# Tuning a minibinder against a GrpE homolog from Trichoplax

A phenylalanine stands out on one helix of this site, part of a nonpolar patch with leucine and tyrosine neighbors. Another helix runs alongside, mixing small and branched side chains with charged ones. The target is a GrpE protein homolog from Trichoplax, possibly a single domain of it, and the binder has 63 residues. Every structure and outcome here comes from a model's prediction, and none from an experiment.

Target sequence: MSIRSLSQYRTKLTNTSTNPEDQSSKKDSAEADANIAQIQEELRETRDKYLRTLAEIENMRERTVRQINDAKMYAIQNFSKDIIAVADILEKATESVPQQEIASAAANQHFKSLYEGLKLTESQLQKVFSAHGLRKIYPINEKFDPNFHEALFQVENGEKPDGSIAQVSKAGYLLHGRTLRPAMVGVTKAP

Starting binder: SNSYRDALKEIARNLFLFLATFFKAAGMPDDRIFSLLHDMFKEEFPQLSDDELRRAWDEFRRQ

Predicted structure:
């Protein structure tokens, strides 16, 4: 679209003389000047609306990206609640092996390899969890914090400050820093 | 019904079979193995019925 004409058109009209025959020409010139001014104001308003619309689009884009990232971050919440039971069972199973049976000579080598493989599997599972924002917490000897821990019982212990975690019955889990399951703990109490 | 929950049930069943094999290799008597695994799995996977756990146990013993 050519926009060359408006500026040139205005320049031509401003050179009009004050001759009486020019009264009709003056009126034409004044009308053309008013039309040019109106077009210029409409162009300015359209440009301003365009710039505001661009800003609104960018704000909407930023909100949408944030919403998508939040959805991706927490998409695995229900799955995570279910899968940590597998981690719990693996941990409980390895804790349930009597030390005497680990020490048996002939079965010792085969069973030891199986047991060590199971421990390695536990470790690898926790690494995969951590890579996806699912982090195990085992807060032994830490200060009790109700945001992350649930106190199931008290333990008399004069050697540690009151409100320290003396025992962890069940590990807790965080998903991207939000408590998915609190650690189930016993806390210290002065006698 | 949720298909990922069905998949989790199958994972739990396979884990039960694996741990039964593991504890047998450790020398644990069958009655102790079942009691231990039943208690663990009822606590951690309450969506598995007693019948489902018994069927998994019967499958282990046939192997």
């Amino acid at each position: 679209m050519s926009i060359r004409s408006l500026s040139q058109y205005r320049t031509k009209l401003t050179n009009t003389s004050t001759n009486p025959e020019d009264q009709s020409s003056k009126k034409d010139s004044a009308e053309a000047d008013a039309n040019i001014a109106q077009i210029q104001e409409e162009l300015r308003e359209t440009r301003d609306k365009y710039l505001r619309t661009l800003a609104e689009i960018e704000n909407m884009r930023e909100r949408t990206v944030r919403q998508i990232n939040d959805a991706k971050m927490y998409a695995i919440q229900n799955f995570s609640k279910d899968i940590i039971a597998v981690a719990d069972i693996l941990e409980k199973a390895t804790e349930s092996v009597p030390q005497q049976e680990i020490a048996s000579a002939a079965a010792n080598q085969h069973f030891k390899s199986l047991y060590e493989g199971l421990k390695l599997t536990e470790s690898q599972l926790q690494k995969v969890f951590s890579a996806h924002g699912l982090r195990k917490i085992y807060p032994i000897n830490e200060k009790f914090d109700p945001n992350f821990h649930e106190a199931l019982f008290q333990v008399e212990n004069g050697e540690k400050p009151d409100g320290s975690i003396a025992q962890v019955s069940k590990a807790g889990y965080l998903l991207h820093g939000r408590t998915l399951r609190p650690a189930m703990v016993g806390v210290t109490k002065a006698p | 019904s949720n298909s990922y929950r069905d998949a989790l049930k199958e994972i739990a069943r396979n884990l039960f079979l694996f741990l039964a094999t593991f504890f047998k290799a450790a020398g644990m008597p069958d009655d102790r193995i079942f009691s231990l695994l039943h208690d663990m799995f009822k606590e951690e996977f309450p969506q598995l019925s007693d019948d489902e756990l018994r069927r998994a146990w019967d499958e282990f013993r046939r192997q």

Each mutant is built on the best design so far, called the reference, and compared with it. All mutations are in the binder.

## 1. L19V

Leu19, on the binder's first helix, rests against the target's Ala93. With valine in its place, the design is much more likely to bind, by the model, and becomes the reference.

Val19 still touches Ala93, while the binder's Phe22 now reaches that alanine too and its Tyr4 packs against the target's Asp82. The shorter side chain may let the helix settle closer to the target.

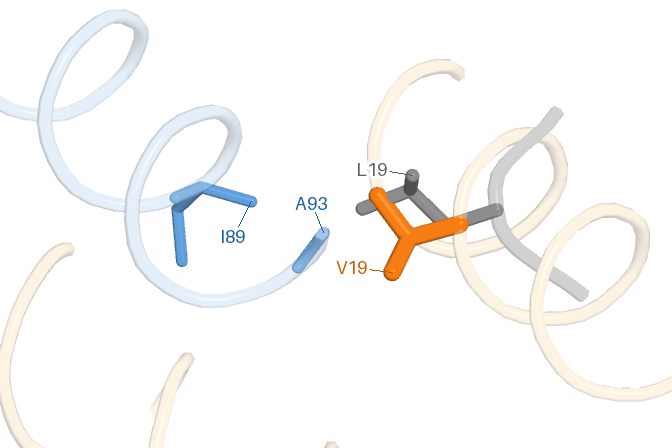
L19V near the target's Ile89 and Ala93, with the old side chain in gray, the new one in orange and target residues in blue. Dashes in these pictures mark polar contacts in a single prediction; the description keeps to bonds found in a majority of the models.

## 2. F23I and F41Y

Phe23, on the first helix, covers the target's Ala93 and Ser96, and Phe41, on the second, meets its Ile89. The pair of mutations is predicted to be very harmful, so the reference stands.

The model cannot place this mutant with confidence. Isoleucine lacks a broad, flat ring, and tyrosine brings a hydroxyl to a nonpolar contact. Either could be responsible.

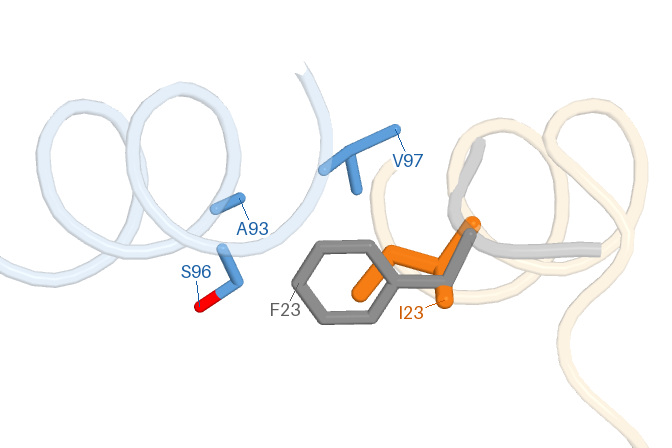
F23I beside the target's Ala93, Ser96 and Val97.

## 3. M28W and L48M

Met28 and Leu48 lie in binder loops, and neither has a steady contact with the target. This mutant outperforms the reference in silico, and both mutations are carried forward.

Trp28 lies against the target's Ser96 and Val97 and hydrogen-bonds to its Glu101, while Met48 stays out of contact. Tryptophan, with a large ring and an NH donor, suits a spot where nonpolar surface meets an acid. It is the likelier contributor, though it is not tested alone.

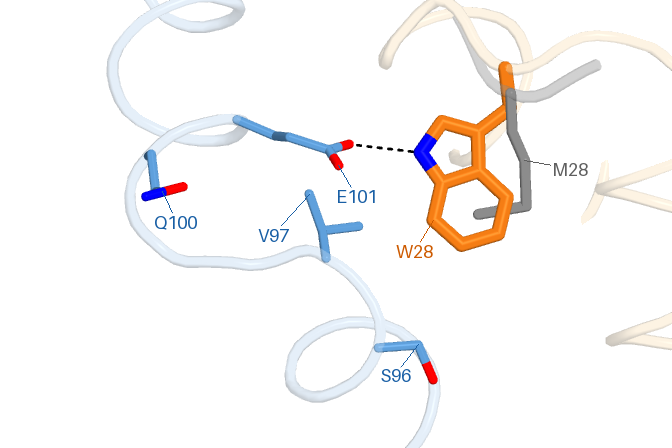
M28W with the target's Ser96, Val97, Gln100 and Glu101.

## 4. W28M and E44D

Trp28, the partner of the target's Ser96, Val97 and Glu101, returns to methionine. Glu44, on the second helix, packs against the target's Asp88 and Ile89 and forms salt bridges with Lys92 and Lys170, despite sharing a charge with Asp88. Predicted affinity is much lower, and the reference is unchanged.

Met28 only grazes Ser96, whereas Asp44 keeps the glutamate's partners. That points toward the missing tryptophan, although the shorter acid may also carry a cost.

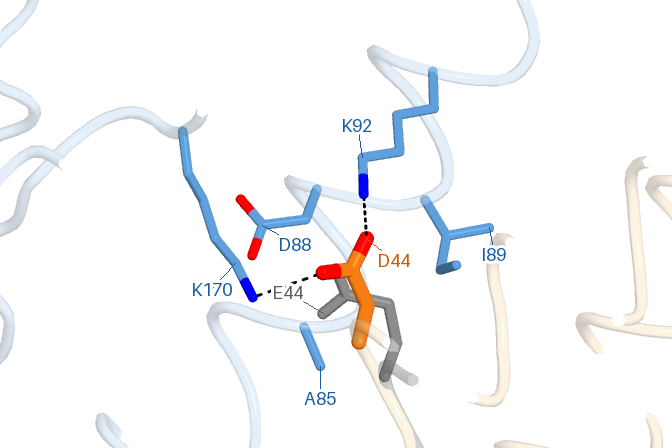
E44D among the target's Ala85, Asp88, Ile89, Lys92 and Lys170.

## 5. F18M and R32Y

Phe18, on the first helix, leans on the target's Leu118, and Arg32, on the second, forms a salt bridge with its Glu101. The mutant is expected to be a far weaker binder and is set aside.

Met18 still reaches Leu118, but Tyr32 finds no steady partner, and the binder's Trp28 loses its hydrogen bond to Glu101. Its Tyr4 also stops packing on the target's Asp82. Leaving Glu101 unpaired may hurt, as may trading a rigid ring for a flexible chain.

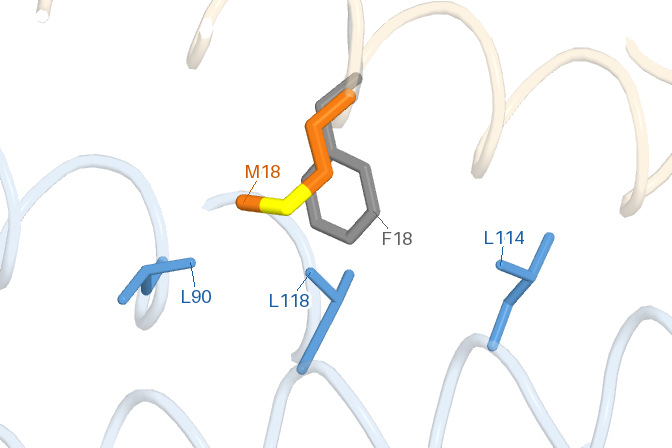
F18M near the target's Leu90, Leu114 and Leu118.

## 6. F18G, H38Y and E44Q

Phe18 touches the target's Leu118, His38 on the second helix has no steady contact, and Glu44 pairs with the target's Lys92 and Lys170. In silico, this combination underperforms by a wide margin and is dropped.

Gly18 and Tyr38 make no steady contact, and the binder's Ala25 comes off the target's Phe111. Gln44 keeps its packing and avoids the like charge of Asp88, but gives up the salt bridges. Lost contacts and glycine's tendency to loosen a helix are plausible causes.

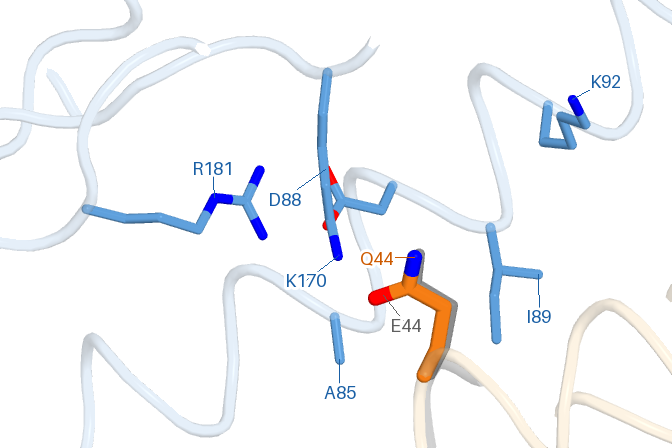
E44Q with the target's Ala85, Asp88, Ile89, Lys92, Lys170 and Arg181.

## 7. A26Y and W28Y

Ala26, late in the first helix, sits against the target's Phe111, and Trp28 engages its Ser96, Val97 and Glu101. With tyrosine at both positions, the model finds binding much less likely. Neither mutation is kept.

Tyr26 packs on Val97 and Phe111 and takes over the hydrogen bond to Glu101. However, Tyr28 merely brushes Ser96, and the binder's Phe23 loses Val97. The new ring at 26 may crowd its neighbors, and tyrosine may be a poor stand-in for tryptophan.

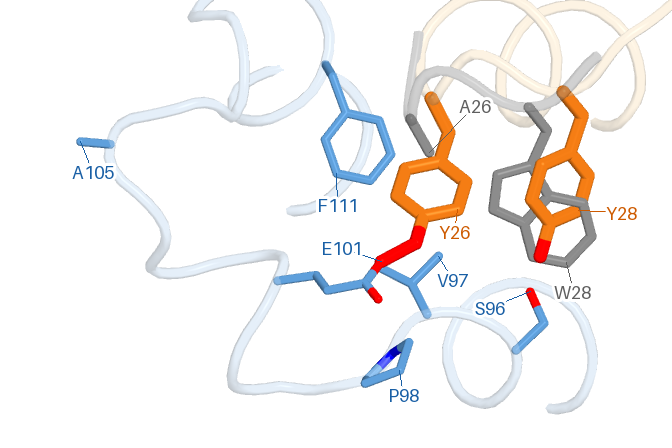
A26Y and W28Y near the target's Ser96, Val97, Pro98, Glu101, Ala105 and Phe111.

## 8. F22S and E43D

Phe22, on the first helix, nestles among the target's Ala93, Val97, Phe111, Leu114, Tyr115 and Leu118. Glu43, on the second, forms salt bridges with its Lys92 and Lys170. These mutations are predicted to do great harm, and the reference holds.

No reliable binding pose emerges. A small, polar serine would leave the nonpolar pocket largely empty, which seems the likelier cause, though aspartate's shorter reach could contribute.

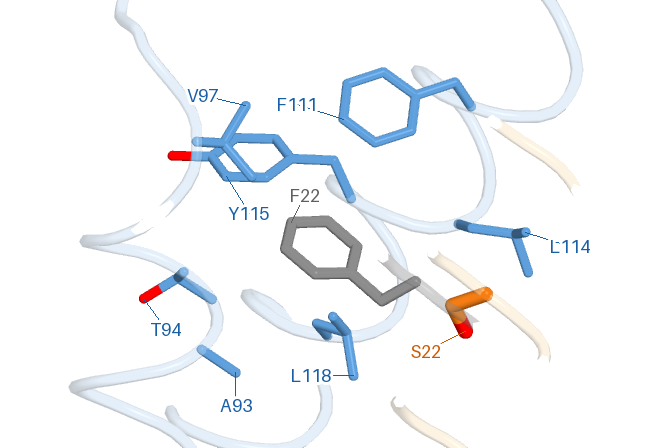
F22S amid the target's Ala93, Thr94, Val97, Phe111, Leu114, Tyr115 and Leu118.

## 9. F22L, A26S and F45I

Phe22 occupies the nonpolar pocket, Ala26 touches the target's Phe111, and Phe45, in a loop after the second helix, rests on its Ala85. The mutant falls far short of the reference in silico and is discarded.

Again the model is unsure where the binder sits. Leucine preserves nonpolar character, so the pocket may need a ring's size and shape as well. The polar Ser26 and the loss of the ring at 45 prevent a firm assignment.

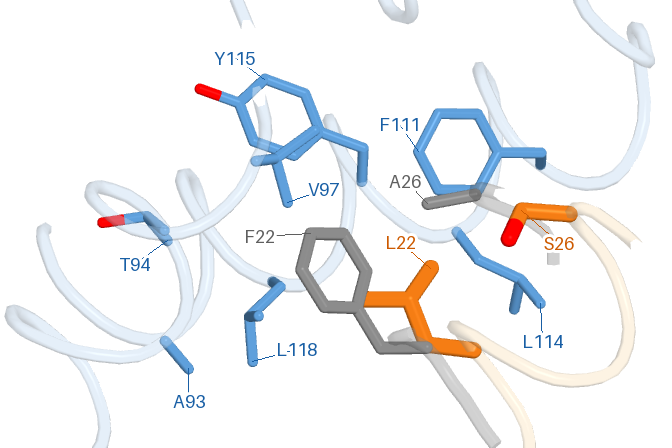
F22L and A26S with the target's Ala93, Thr94, Val97, Phe111, Leu114, Tyr115 and Leu118.

## 10. I11L, T21E and L36K

On the first helix, Ile11 only skims the target's Val86 and Thr21 its Leu114. On the second, Leu36 scarcely reaches its Ser96. Predicted affinity is higher, and this mutant becomes the reference.

Leu11 packs on Val86, Glu21 hydrogen-bonds to the target's His110, and Lys36 both packs against and hydrogen-bonds to Ser96. The binder's Tyr4 and Met40 also gain the target's Phe79 and Ala93, respectively. Better reach and matched polarity probably turn marginal contacts into useful ones, but the credit belongs to the set.

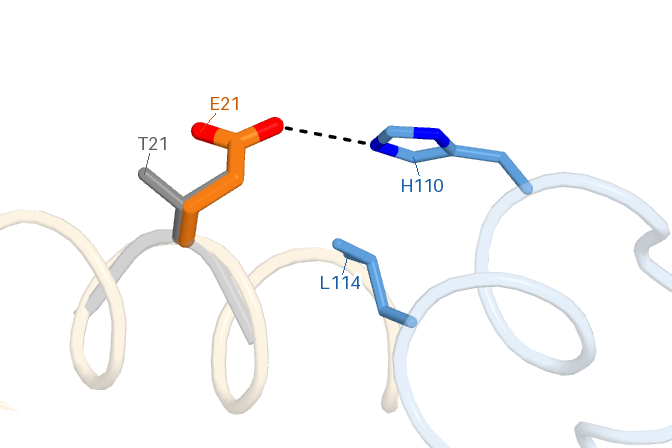
T21E beside the target's His110 and Leu114.

## 11. M40D

Met40, on the second helix, lies across the target's Ile89, Lys92 and Ala93. Aspartate here is predicted to be harmless, though no real improvement, so methionine stays.

Asp40 touches only Lys92, and the binder's Val19 loses Ala93. This packing appears dispensable, or perhaps an acid near a lysine offsets the loss, although no salt bridge is seen.

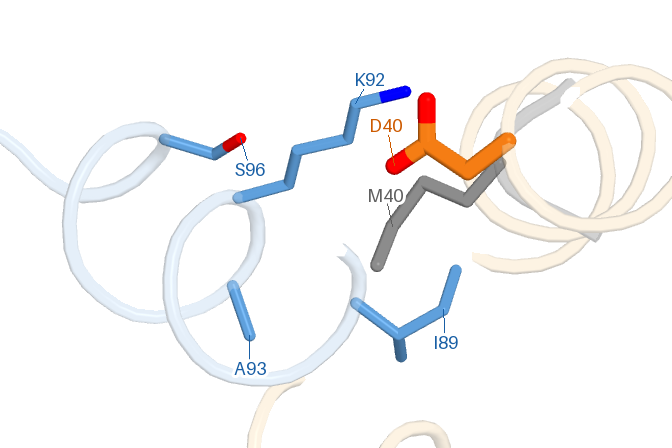
M40D near the target's Ile89, Lys92, Ala93 and Ser96.

## 12. A25G

Ala25, on the first helix, presses its methyl group against the target's Phe111. By the model, the glycine mutant is about as likely to bind as the reference, which is retained.

Gly25 lightly brushes the target's Ala105 and Phe111. The target's Leu114 switches from the binder's Phe22 to its Glu21, and the binder's Arg32 loses its salt bridge to Glu101. Neither the methyl nor that bridge seems essential here.

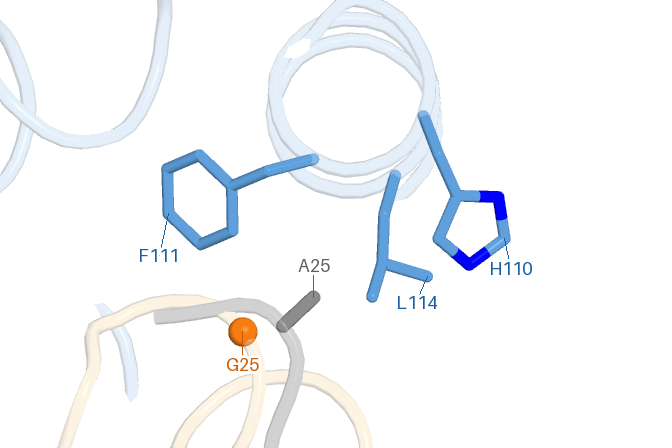
A25G next to the target's His110, Phe111 and Leu114.

## 13. F23L and R32L

Phe23 spans the target's Ala93, Ser96 and Val97, and Arg32 pairs with its Glu101. With leucine at both positions, the design is expected to bind far more weakly and is not adopted.

The model settles on no trustworthy pose, as with F23I. Since mutant 12 tolerates losing the Arg32 salt bridge, suspicion falls more on the missing ring, though neither replacement of Phe23 is tested alone.

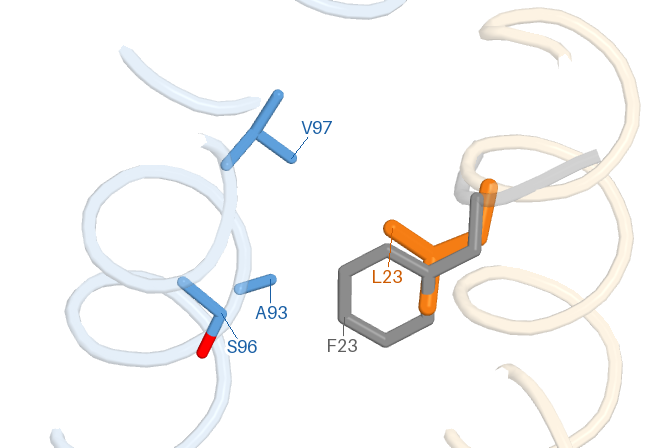
F23L, with the mutant overlaid on the reference's pose, near the target's Ala93, Ser96 and Val97.

## 14. L8H, L11I and F45Y

Leu8, early in the first helix, touches the target's Asp82, Leu11 its Val86, and Phe45 its Ala85 and Ile89. The mutant underperforms in silico, leaving the reference in place.

His8 has no steady contact, Ile11 hardly reaches Val86, and Tyr45 keeps only Ala85. The binder's Tyr4 also loses the target's Phe79. Thinner packing across this end of the interface probably explains the decline.

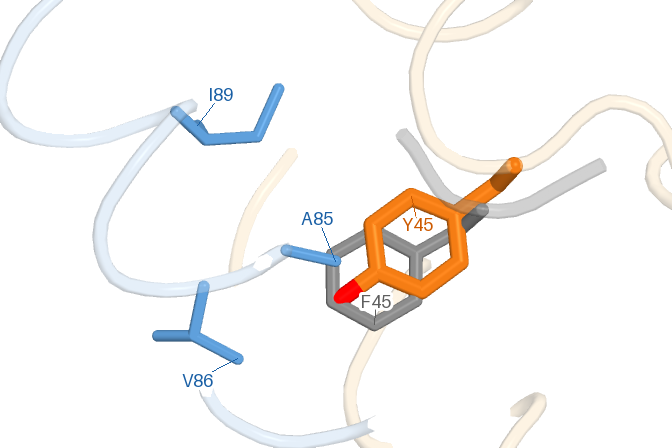
F45Y by the target's Ala85, Val86 and Ile89.

## 15. L8V and F45S

Leu8 rests on the target's Asp82, and Phe45 covers its Ala85 and Ile89. Predicted affinity is lower with these smaller side chains, and they are not kept.

Val8 touches Asp82 and the target's Phe79, but Ser45 only grazes Ala85. The binder's Gln47 gains a hydrogen bond to the backbone of Asp82, while its Tyr4 loses one to that residue. Its Phe22 and Glu43 also let go of the target's Ala93 and Lys170, respectively. The gains apparently cannot offset these losses.

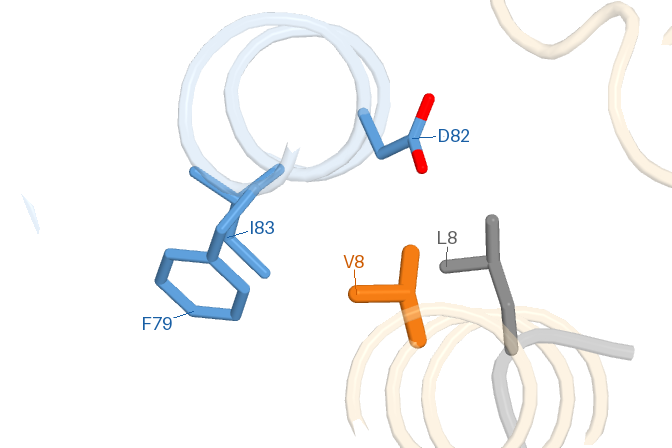
L8V near the target's Phe79, Asp82 and Ile83.

## 16. A25Y, K36H and F45Y

Ala25 meets the target's Phe111, Lys36 hydrogen-bonds to its Ser96, and Phe45 lies on its Ala85 and Ile89. The model rates this mutant much less likely to bind, so the reference remains.

Tyr25 spreads over the target's His110, Phe111 and Leu114, His36 keeps the hydrogen bond, and Tyr45 again misses Ile89. The binder's Glu21 loses its bond to His110, and its Phe22 and Met40 leave the target's Ala93, although new packing appears elsewhere along the first helix. A bulky residue at 25 may shift the helix, but the contacts alone do not explain so large a drop.

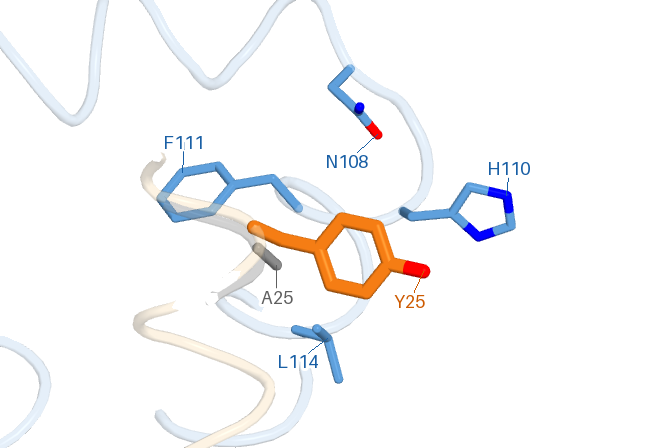
A25Y with the target's Asn108, His110, Phe111 and Leu114.

## 17. F22V, W28R and E44V

Phe22 fills the pocket around the target's Phe111, Trp28 engages its Ser96, Val97 and Glu101, and Glu44 pairs with its Lys92 and Lys170. A much weaker binder is expected from these mutations, and none is carried forward.

Val22 touches only the target's Leu114. Arg28 hydrogen-bonds to the backbone of Ser96 and forms a salt bridge with Glu101, which the binder's Arg32 gives up. Val44 keeps its packing but has no charge for the lysines. The new polar contacts probably cannot make up for the lost rings and salt bridges.

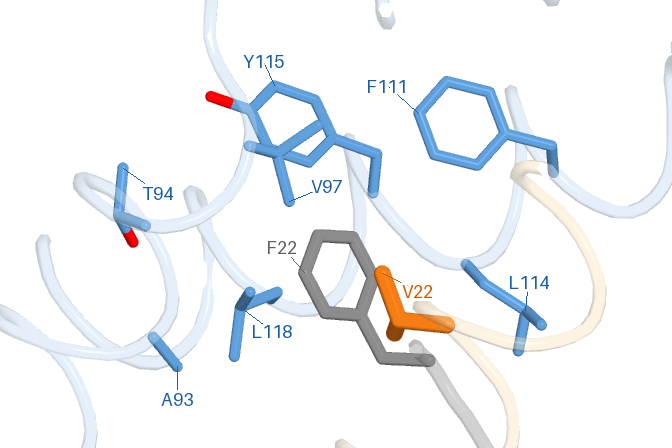
F22V amid the target's Ala93, Thr94, Val97, Phe111, Leu114, Tyr115 and Leu118.

## The final design

Mutant 10 is the best overall, carrying I11L, L19V, T21E, M28W, L36K and L48M. It far outperforms the starting design in silico, and the model is confident in its interface.

Final binder: SNSYRDALKELARNLFLFVAEFFKAAGWPDDRIFSKLHDMFKEEFPQMSDDELRRAWDEFRRQ

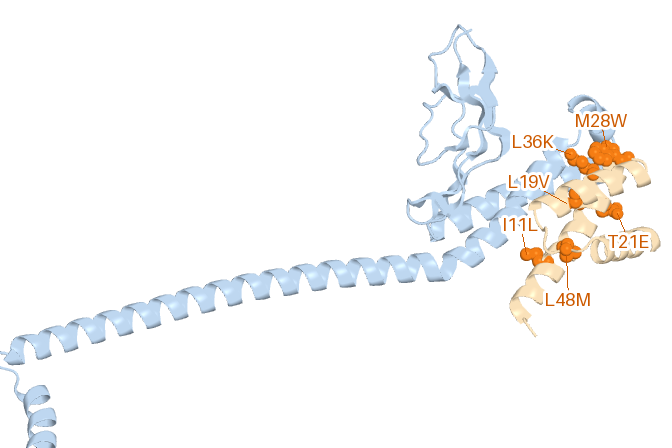
The final complex, with the target in pale blue, the binder in pale orange and side chains that differ from the start as orange spheres.

## What this target wants from a binder

The predictions favor an aromatic center: Phe22 in the pocket around the target's Phe111, Leu114 and Tyr115, Phe23 over its Ala93 to Val97, and Trp28 by its Val97 and Glu101. Every mutant that replaces one of these rings fares much worse, though always alongside other mutations. Nearby, the model prefers valine to leucine at binder position 19, the only gain traced to a single mutation.

Along the rest of the interface, the favored designs keep the binder's Leu8, Leu11, Phe18 and Phe45 for nonpolar packing. At the edges, they place Glu21 by the target's His110, Lys36 by its Ser96, Arg32 by its Glu101, and Glu43 and Glu44 by its Lys92 and Lys170. Position 40 tolerates aspartate, and position 25 glycine.

The predictions argue against shrinking the central rings, placing bulky residues at 25 or 26, or swapping Phe45 or Glu44 for the alternatives tried, though this evidence comes from combined mutations. They favor new contacts when these leave the existing packing intact.